# Mutating a minibinder against tRNA-specific adenosine deaminase

The target is tRNA-specific adenosine deaminase from Actinomycetota.

Target sequence: MEHTVKITGEHKDLYRGSFRDTPDEKIMRKALCLAHAAGEKGEIPVGAVIADVNGKTIAEGFNKREESKDPTDHAEIIAIRKASQMLKDWRLSGLTLFVTMEPCTMCAGAIVTSRISRVVFGAFNNKTGSVGSRIDILRDEILNTNIEVVSGVLISECEGVLAKFFADLR

Starting binder sequence: DEEVDRELDAIVAAFADILDPPRQLRFLMRRALTDERYDRRIRNMLRDQFRRRFRDAENEAEARAAFDADIDELLAELAEIRRRLQ

Co-folded model of the target and the binder:
């Protein structure tokens, strides 16, 4: 006898007709422009934007690891530092971090420490991604974290800038 | 091995119009076959993608509950596959 997968999807009609794009795409495009700029400088093309609830940009960052010779100069870290300086506060509560690639362990920890309320990311990072791909620091019972996450925003473009960067290195 | 791959493809196909990209679900499901801690990551990833499109809708709570029920079906099917592979 053949075994077949039993996923009925009987509830799909209750949610599929309600999908709509959100304003997150506009801000992710700003982060994507920063990713392109990083790639042009020979950095892995990752960009980040921190914005308030109204979508106003508070701070920007892009990868600078090669330029600064600093292994911690990821886009997210740079954006977090700049946001704290702009607001004159280490607490970034109520702000959203937009980033073109899923945060690694270091950056996910910085997100928690800074009290950022919401993270939006584009491409998944199956090597070091710490917002669900390898581990999940942002939703962890022991760390008592439960940060709101939105994933896959402009993912084709976010993946495309990474793919082009690595293809050009050949 | 081929039967499992067909089963995973069928699961992905059932969620294909919600996912972007569907290959991330397949990636997590393969890990969940040998590590059930990935079930929670699958649930969270699907919820993160649901939030991408359905936030602030009039019937958000009902739609979220319906989507969670479909996630439960996925995880139950994955648990059945995992049980057979022991």
């Amino acid at each position: 006898m053949e075994h077949t997968v039993k996923i009925t999807g009987e509830h799909k009609d209750l949610y599929r007709g309600s999908f709509r794009d959100t304003p997150d795409e506009k801000i992710m495009r700003k982060a994507l422009c920063l990713a392109h700029a990083a790639g042009e400088k020979g950095e892995i093309p990752v960009g980040a934007v921190i914005a308030d609830v109204n979508g106003k940009t508070i701070a920007e960052g892009f990868n600078k690891r090669e330029e600064s010779k600093d292994p911690t100069d990821h886009a997210e870290i740079i954006a977090i530092r700049k946001a704290s300086q702009m607001l004159k506060d280490w607490r970034l509560s109520g702000l959203t971090l937009f980033v073109t690639m899923e945060p690694c362990t270091m950056c996910a920890g910085a997100i928690v420490t800074s009290r950022i309320s919401r993270v939006v990311f584009g491409a998944f990072n199956n090597k070091t991604g710490s917002v669900g791909s390898r581990i999940d620091i942002l939703r962890d019972e022991i760390l008592n974290t439960n940060i709101e996450v939105v994933s896959g925003v402009l993912i084709s473009e976010c993946e495309g800038v990474l793919a082009k960067f690595f293809a050009d290195l050949r | 091995d081929e039967e499992v791959d067909r089963e995973l493809d069928a699961i992905v196909a059932a969620f294909a119009d919600i996912l972007d990209p569907p290959r991330q679900l397949r990636f997590l499901m393969r890990r969940a076959l040998t590590d059930e801690r990935y079930d929670r990551r699958i649930r969270n990833m699907l919820r993160d993608q649901f939030r991408r499109r359905f936030r602030d809708a009039e019937n958000e709570a009902e739609a979220r509950a319906a989507f969670d029920a479909d996630i439960d079906e996925l995880l139950a099917e994955l648990a059945e596959i995992r049980r057979r592979l022991q």

Nothing here has been assayed: every structure and every effect on binding is a model's prediction.

## Step 1: E77Y

Is the binder predicted to bind the target better with E77Y?

Prediction: No, about the same, so the starting design remains the running best.

On binder helix 4, E77 hydrogen-bonds to target H3 and the K6 backbone and rests against V5. Tyrosine gives up those bonds and lies along target V5, K6 and I7. The added packing may simply offset the lost polar contacts.

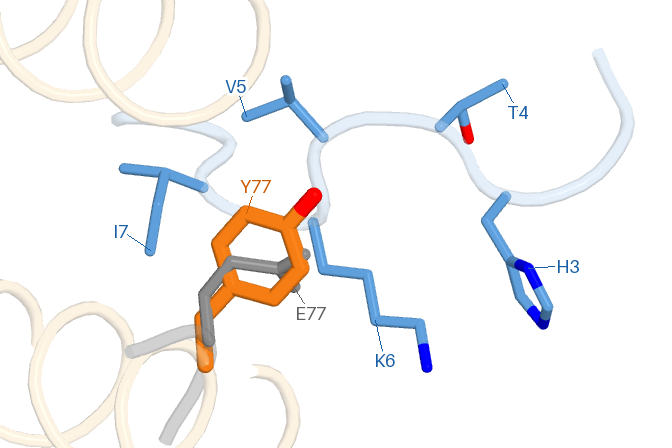
E77Y, with the old side chain in gray, the new one in orange and target residues H3 to I7 in blue. Each close-up shows one of several predicted models, with close polar atoms joined by dashes; the discussion ignores those that don't recur across predictions.

## Step 2: M45E

Were the binder to carry M45E, how would it fare relative to the running best?

Prediction: Likely worse, and M45 stays.

This helix 3 methionine sits against target F124. Glutamate instead hydrogen-bonds to the side chain and backbone of target S151, and the binder adopts a different pose. A charged group is probably a poor substitute for a nonpolar one beside an aromatic ring, even when it finds hydrogen bonds elsewhere.

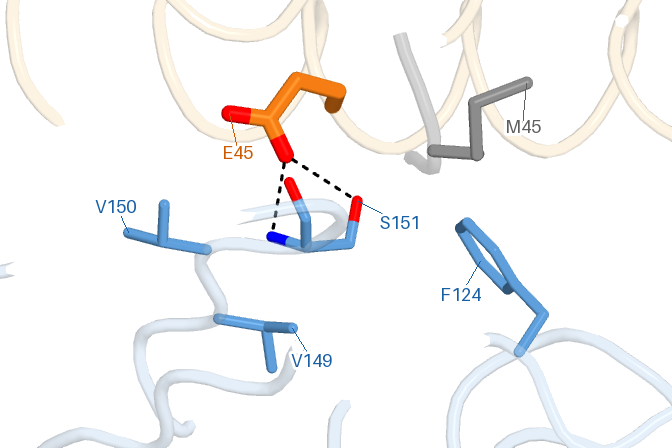
M45E with target F124, V149, V150 and S151.

## Step 3: D17Q

After D17Q, is the binder expected to attach to the target better than before?

Prediction: No, it attaches less well, and the mutation is dropped.

D17, in the binder loop after helix 1, forms a salt bridge with target R16. Neutral glutamine finds no lasting partner. The binder shifts, gaining contacts through helix 2 while helix 1 loses packing against target V5 and I7. The charge pair may help hold this design in position.

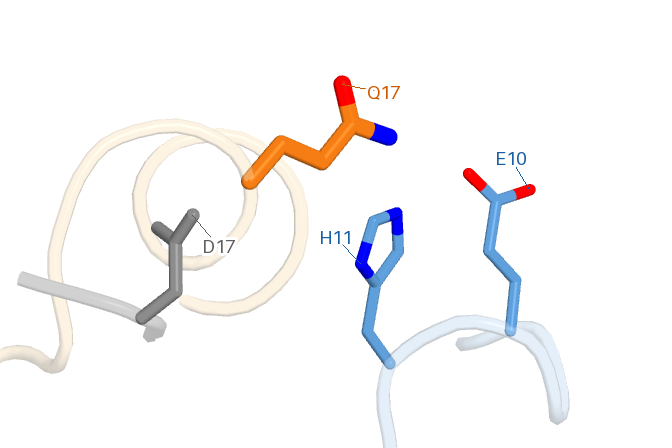
D17Q with target E10 and H11, the old binder overlaid on the new pose.

## Step 4: R52Y

In which direction does R52Y push predicted binding?

Prediction: Upward, and this variant becomes the running best.

On binder helix 3, R52 lies against target V150, G152 and V153. Tyrosine keeps those contacts and also packs against and hydrogen-bonds to target E25. Nearby, binder D48 gains a backbone hydrogen bond with target S151. Tyrosine plausibly suits this mixed surface because its ring covers the valines while its hydroxyl can reach an acidic partner.

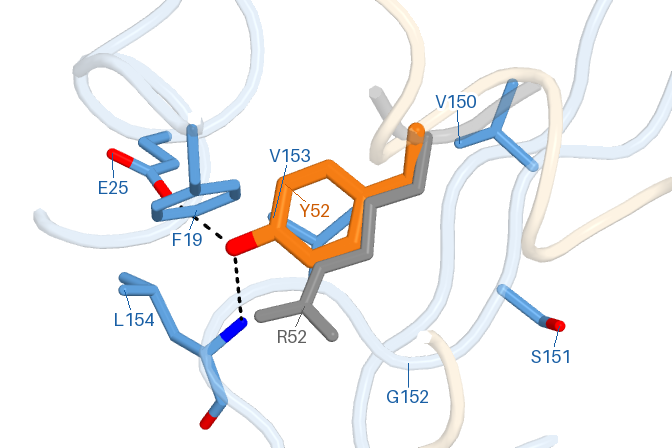
R52Y with target E25 and V150 to L154.

## Step 5: R6Y, A10W and L74W

Do R6Y, A10W and L74W together weaken or strengthen the modelled association with the target?

Prediction: They weaken it, and none is kept.

On binder helix 1, Y6 reaches target H3 where arginine had no regular partner, and W10 touches target V5 as alanine did. On helix 4, W74 rests against target I7, which leucine only grazed. Meanwhile, the binder loop after helix 1 loses packing against target R16 and I155. The bulky rings may disturb the fit nearby, though no single mutation can be blamed.

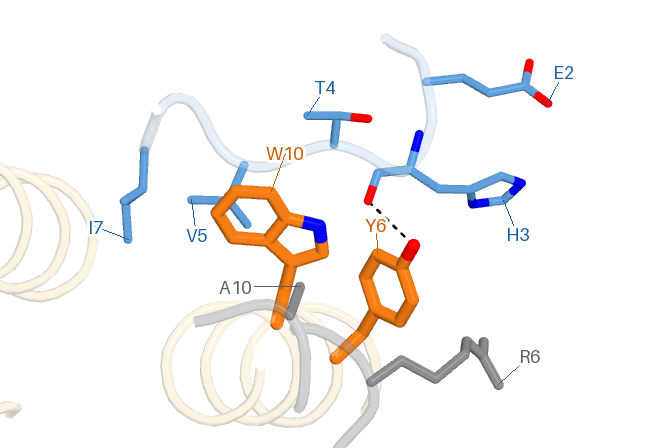
A10W and R6Y with target E2 to V5 and I7.

## Step 6: Y52M

Is the binder predicted to be worse after Y52M than the running best is?

Prediction: Yes, it binds worse, so Y52 stays.

Methionine still covers target V150 and V153, but loses G152 and both the packing and the hydrogen bond with E25. This suggests that a flexible nonpolar chain does only part of the job at binder position 52.

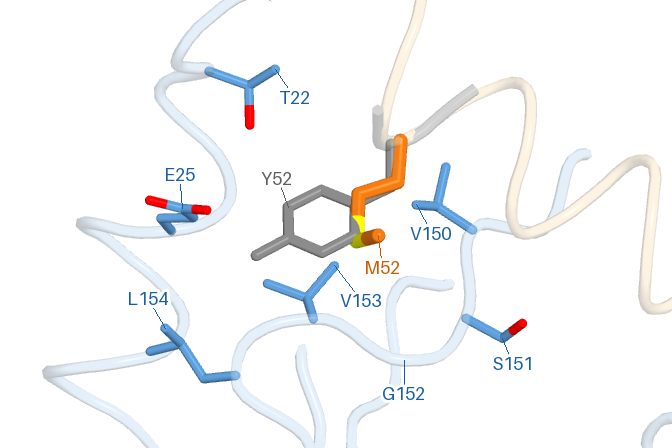
Y52M with target E25 and V150 to L154.

## Step 7: A63L

Does the model have the binder binding better with A63L?

Prediction: Yes, better, and L63 joins Y52 in the running best.

On binder helix 4, A63 touches only target Y15. Leucine extends to target L14 and S18 as well. Elsewhere, binder A14 and F15 gain contacts with target T8, while some packing is lost, including that of binder F50 against target Y15. The longer branched side chain probably covers the nonpolar surface of target L14 and Y15 more fully.

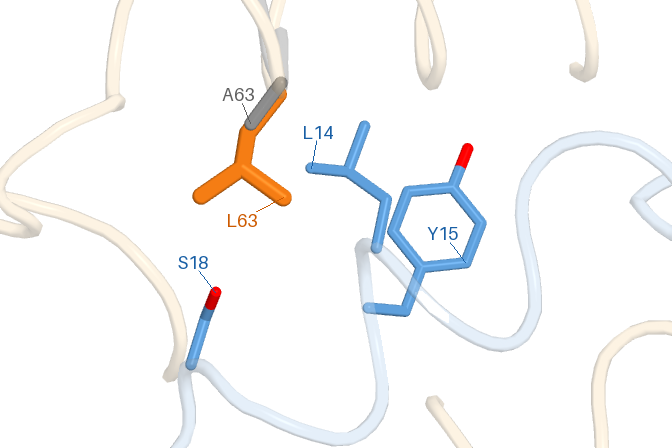
A63L with target L14, Y15 and S18.

## Step 8: E58P

If the binder carried E58P, how would it compare with the running best?

Prediction: Likely on par, so E58 stays.

In the binder loop after helix 3, E58 has no persistent target contact. Proline meets target F19, and binder Y52 gains contacts with target R20, while binder L63 loses target S18. A new contact need not bring a net gain.

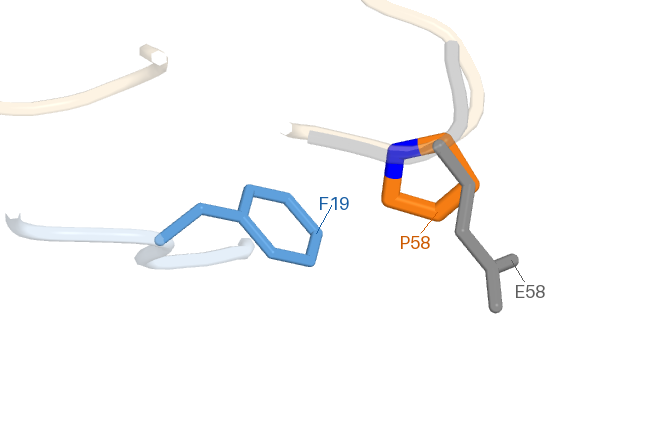
E58P with target F19.

## Step 9: P21G, Y52R and A66E

Would you expect the binder to attach better after P21G, Y52R and A66E?

Prediction: No, it attaches far less well, and all three are discarded.

Glycine at binder loop position 21 loses target F124 and I155. Arginine at 52 leaves the tyrosine's site around target E25 and V150 for a salt bridge with E148. Glutamate at 66, on helix 4, loses target H11 and Y15. The binder sits in a different pose, perhaps because separate parts of the interface are disrupted at once. Each mutation's share is unknown.

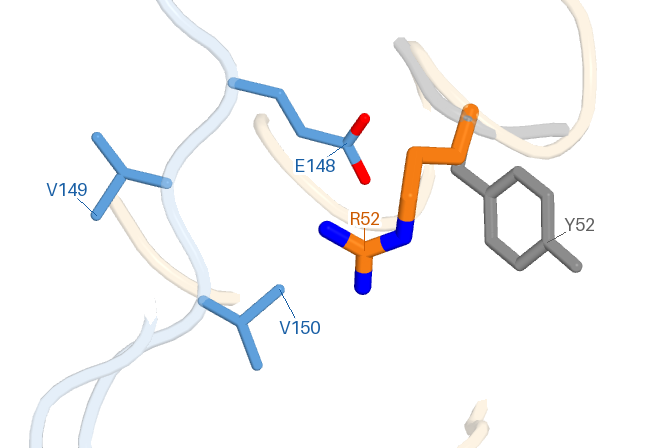
Y52R with target E148, V149 and V150, the old binder overlaid on the new pose.

## Step 10: P21A, R41N and D68E

Which way do P21A, R41N and D68E move computed binding?

Prediction: Upward, and all three enter the running best.

Alanine at binder position 21 keeps target F124 but loses I155. On helix 3, R41 touches target I135 and hydrogen-bonds to the R134 backbone, whereas the shorter asparagine sits against target G132 and bonds to its backbone. Position 68, on helix 4, has no lasting target contact either way.

Elsewhere, binder D20 gains a salt bridge with target R20, and binder Y38 bonds to the target R134 backbone. A neutral amide may suit this arginine-bearing target loop, but the gain can only be credited to the whole set.

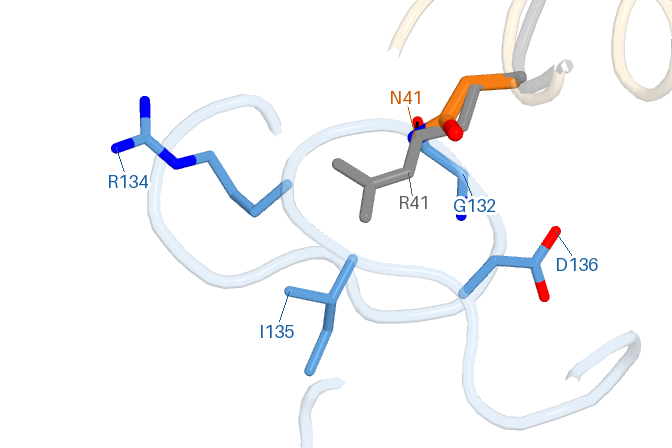
R41N with target G132, R134, I135 and D136.

## Step 11: R23M

Does R23M weaken or strengthen the predicted association?

Prediction: It does neither, and R23 stays.

On binder helix 2, R23 forms a salt bridge with target E159. Methionine loses it and finds no replacement, so this charge pair appears to contribute little. Salt bridges often have small net value because water also stabilizes the separated charges.

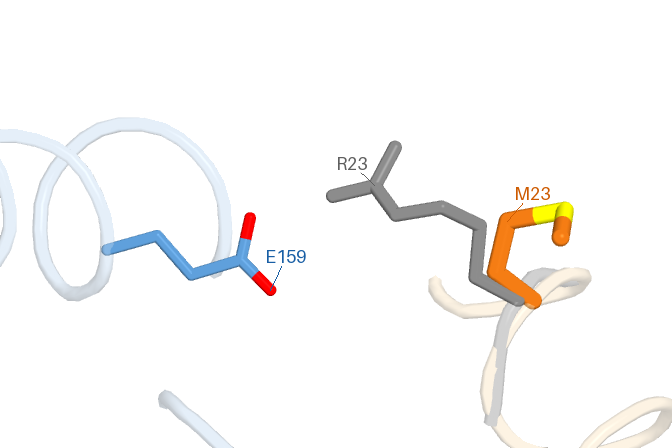
R23M with target E159.

## Step 12: N41R, Y52R and L63A

Do N41R, Y52R and L63A make a worse predicted binder than the running best?

Prediction: Yes, it binds far worse, and the running best is unchanged.

All three restore starting residues. Binder R41 trades the hydrogen bond to the target G132 backbone for one to the R134 backbone. Binder R52 keeps only target V150, losing partners that include E25, V153 and L154. Binder A63 keeps target Y15 but loses L14. The result agrees with steps 4 and 7, though it does not isolate position 41.

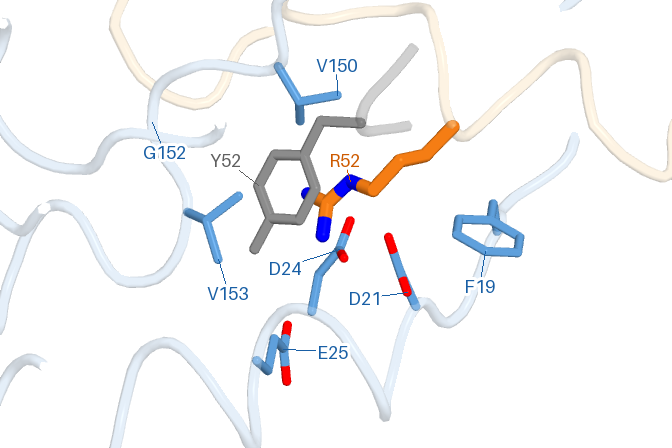
Y52R with target D21, E25, V150, G152 and V153.

## Step 13: E62I

Is the binder expected to bind better with E62I?

Prediction: No, about the same, so E62 stays.

At this helix 4 position, glutamate and isoleucine both rest against target L14. Contacts elsewhere are exchanged: binder R53 gains a salt bridge with target E25, while binder D20 loses its bridge with target R20. A more hydrophobic side chain seems to add little here.

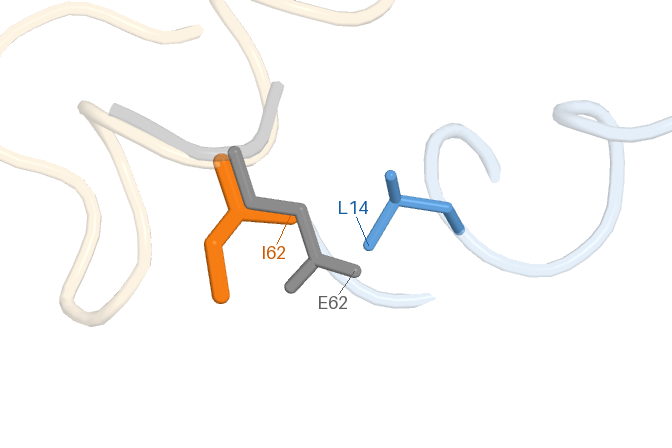
E62I with target L14.

## Step 14: N41S, D48A and Y52H

Were the binder to carry N41S, D48A and Y52H, how would it fare relative to the running best?

Prediction: Likely far worse, and none is carried forward.

All three lie on binder helix 3. Serine only grazes target G132, losing the backbone hydrogen bond. Alanine gives up the salt bridge with target R139 and most contact with V149 and V150. Histidine keeps target V150 and V153 but lacks tyrosine's bonds to E25 and the D21 and L154 backbones. The shorter side chains probably fall short of their partners, although their effects cannot be separated.

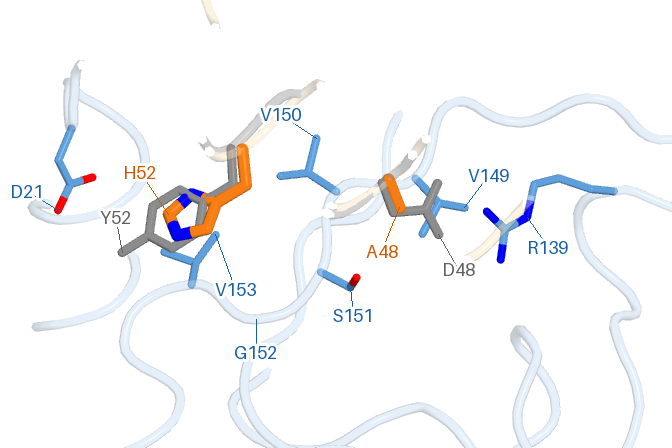
Y52H and D48A with target D21, R139 and V149 to V153.

## Step 15: F27V

After F27V, does the modelled binder attach better than before?

Prediction: No, about as before, and F27 stays.

On binder helix 2, F27 leans against target N126, which valine hardly reaches. Binder R31 gains hydrogen bonds to target N126 and the S133 backbone. Either the ring contributes little or these bonds may make up for it.

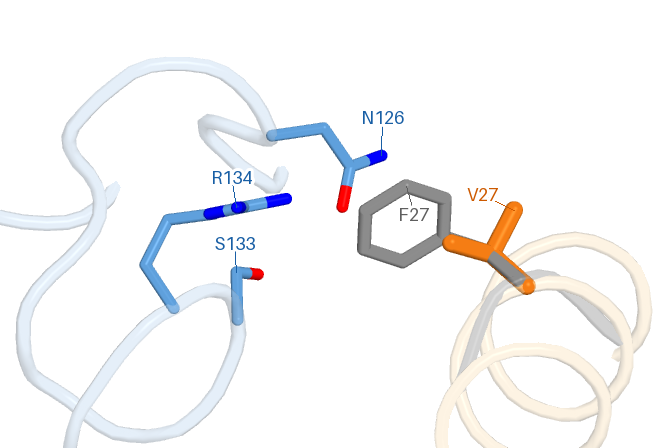
F27V with target N126, S133 and R134.

## Step 16: R55Y

In which direction is R55Y expected to push binding?

Prediction: Nowhere; it stays about level, and R55 is retained.

In the binder loop after helix 3, R55 forms salt bridges with target D24 and E148 but also sits near positively charged target R118. Tyrosine instead lies against target T22 and P23. New packing and relief from repulsion may balance the lost attraction.

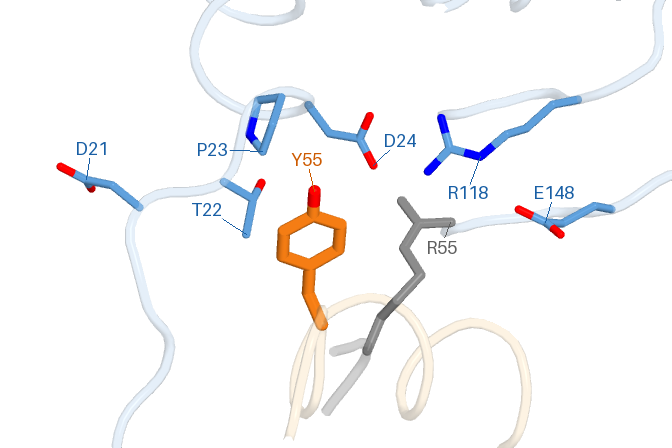
R55Y with target T22, P23, D24, R118 and E148.

## Step 17: Q49S, R53L and D70Y

Do Q49S, R53L and D70Y weaken or strengthen the computed association?

Prediction: They weaken it, and the set is dropped.

On binder helix 3, S49 loses glutamine's hydrogen bond to the target S151 backbone, and L53 touches target K12 and R16 in place of S18, F19 and R20. On helix 4, D70 hydrogen-bonds to target T8, H11 and Y15, whereas tyrosine bonds to the backbone of target V5, K6 and I7. The pose shifts. The original polar contacts may help align the binder, but which matters most is unresolved.

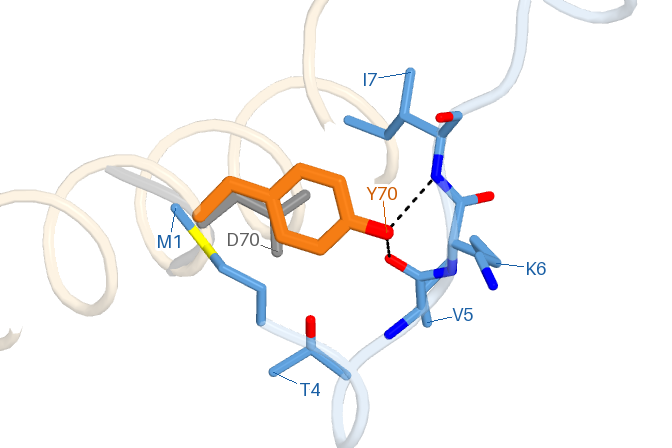
D70Y with target M1 and T4 to I7, the old binder overlaid on the new pose.

## Step 18: F54Y

Is the binder expected to be worse after F54Y than the running best is?

Prediction: No, it binds about the same, and F54 stays.

On binder helix 3, F54 rests against target Y15 and S18. Tyrosine contacts target Y15 and F19 and hydrogen-bonds to the Y15 backbone. However, binder A66 loses its bond to target Y15, and binder R53 its bond to target S18, so the changes may cancel.

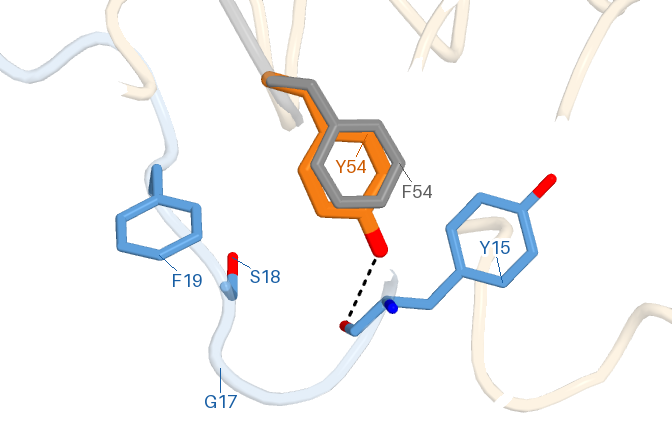
F54Y with target Y15, G17, S18 and F19.

## What this target wants from a binder

The overall best is the design from step 10. It carries P21A, R41N, R52Y, A63L and D68E, and is predicted to bind far better than the start, with a confidently modelled interface.

Final binder sequence: DEEVDRELDAIVAAFADILDAPRQLRFLMRRALTDERYDRNIRNMLRDQFRYRFRDAENEAELRAAFEADIDELLAELAEIRRRLQ

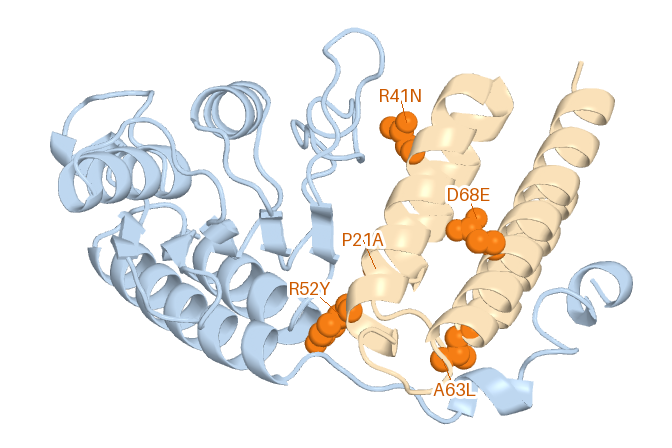
The final complex, with the target in pale blue, the binder in pale orange and the side chains that differ from the start as orange spheres.

The predictions most clearly favor tyrosine at binder position 52, covering target V150, G152 and V153 while hydrogen-bonding to E25, and leucine at 63, against target L14 and Y15. They also prefer methionine to glutamate at 45, beside target F124, and, in the starting design, aspartate to glutamine at 17, near target R16.

Support is less direct for binder A21 against target F124, binder N41 at the target G132 backbone, binder D48 paired with target R139, and the binder's polar Q49, R53 and D70, because these change only in groups. Binder E68 has no evident interface role.

The predictions argue against arginine or methionine at binder position 52, against adding large aromatics at 6, 10 and 74 together, and against shortening several polar side chains on helix 3 at once. The substitutions tried at 23, 27, 54, 55, 58, 62 and 77 make little difference. Overall, the predictions favor side chains that extend an existing nonpolar contact while the surrounding hydrogen bonds stay in place.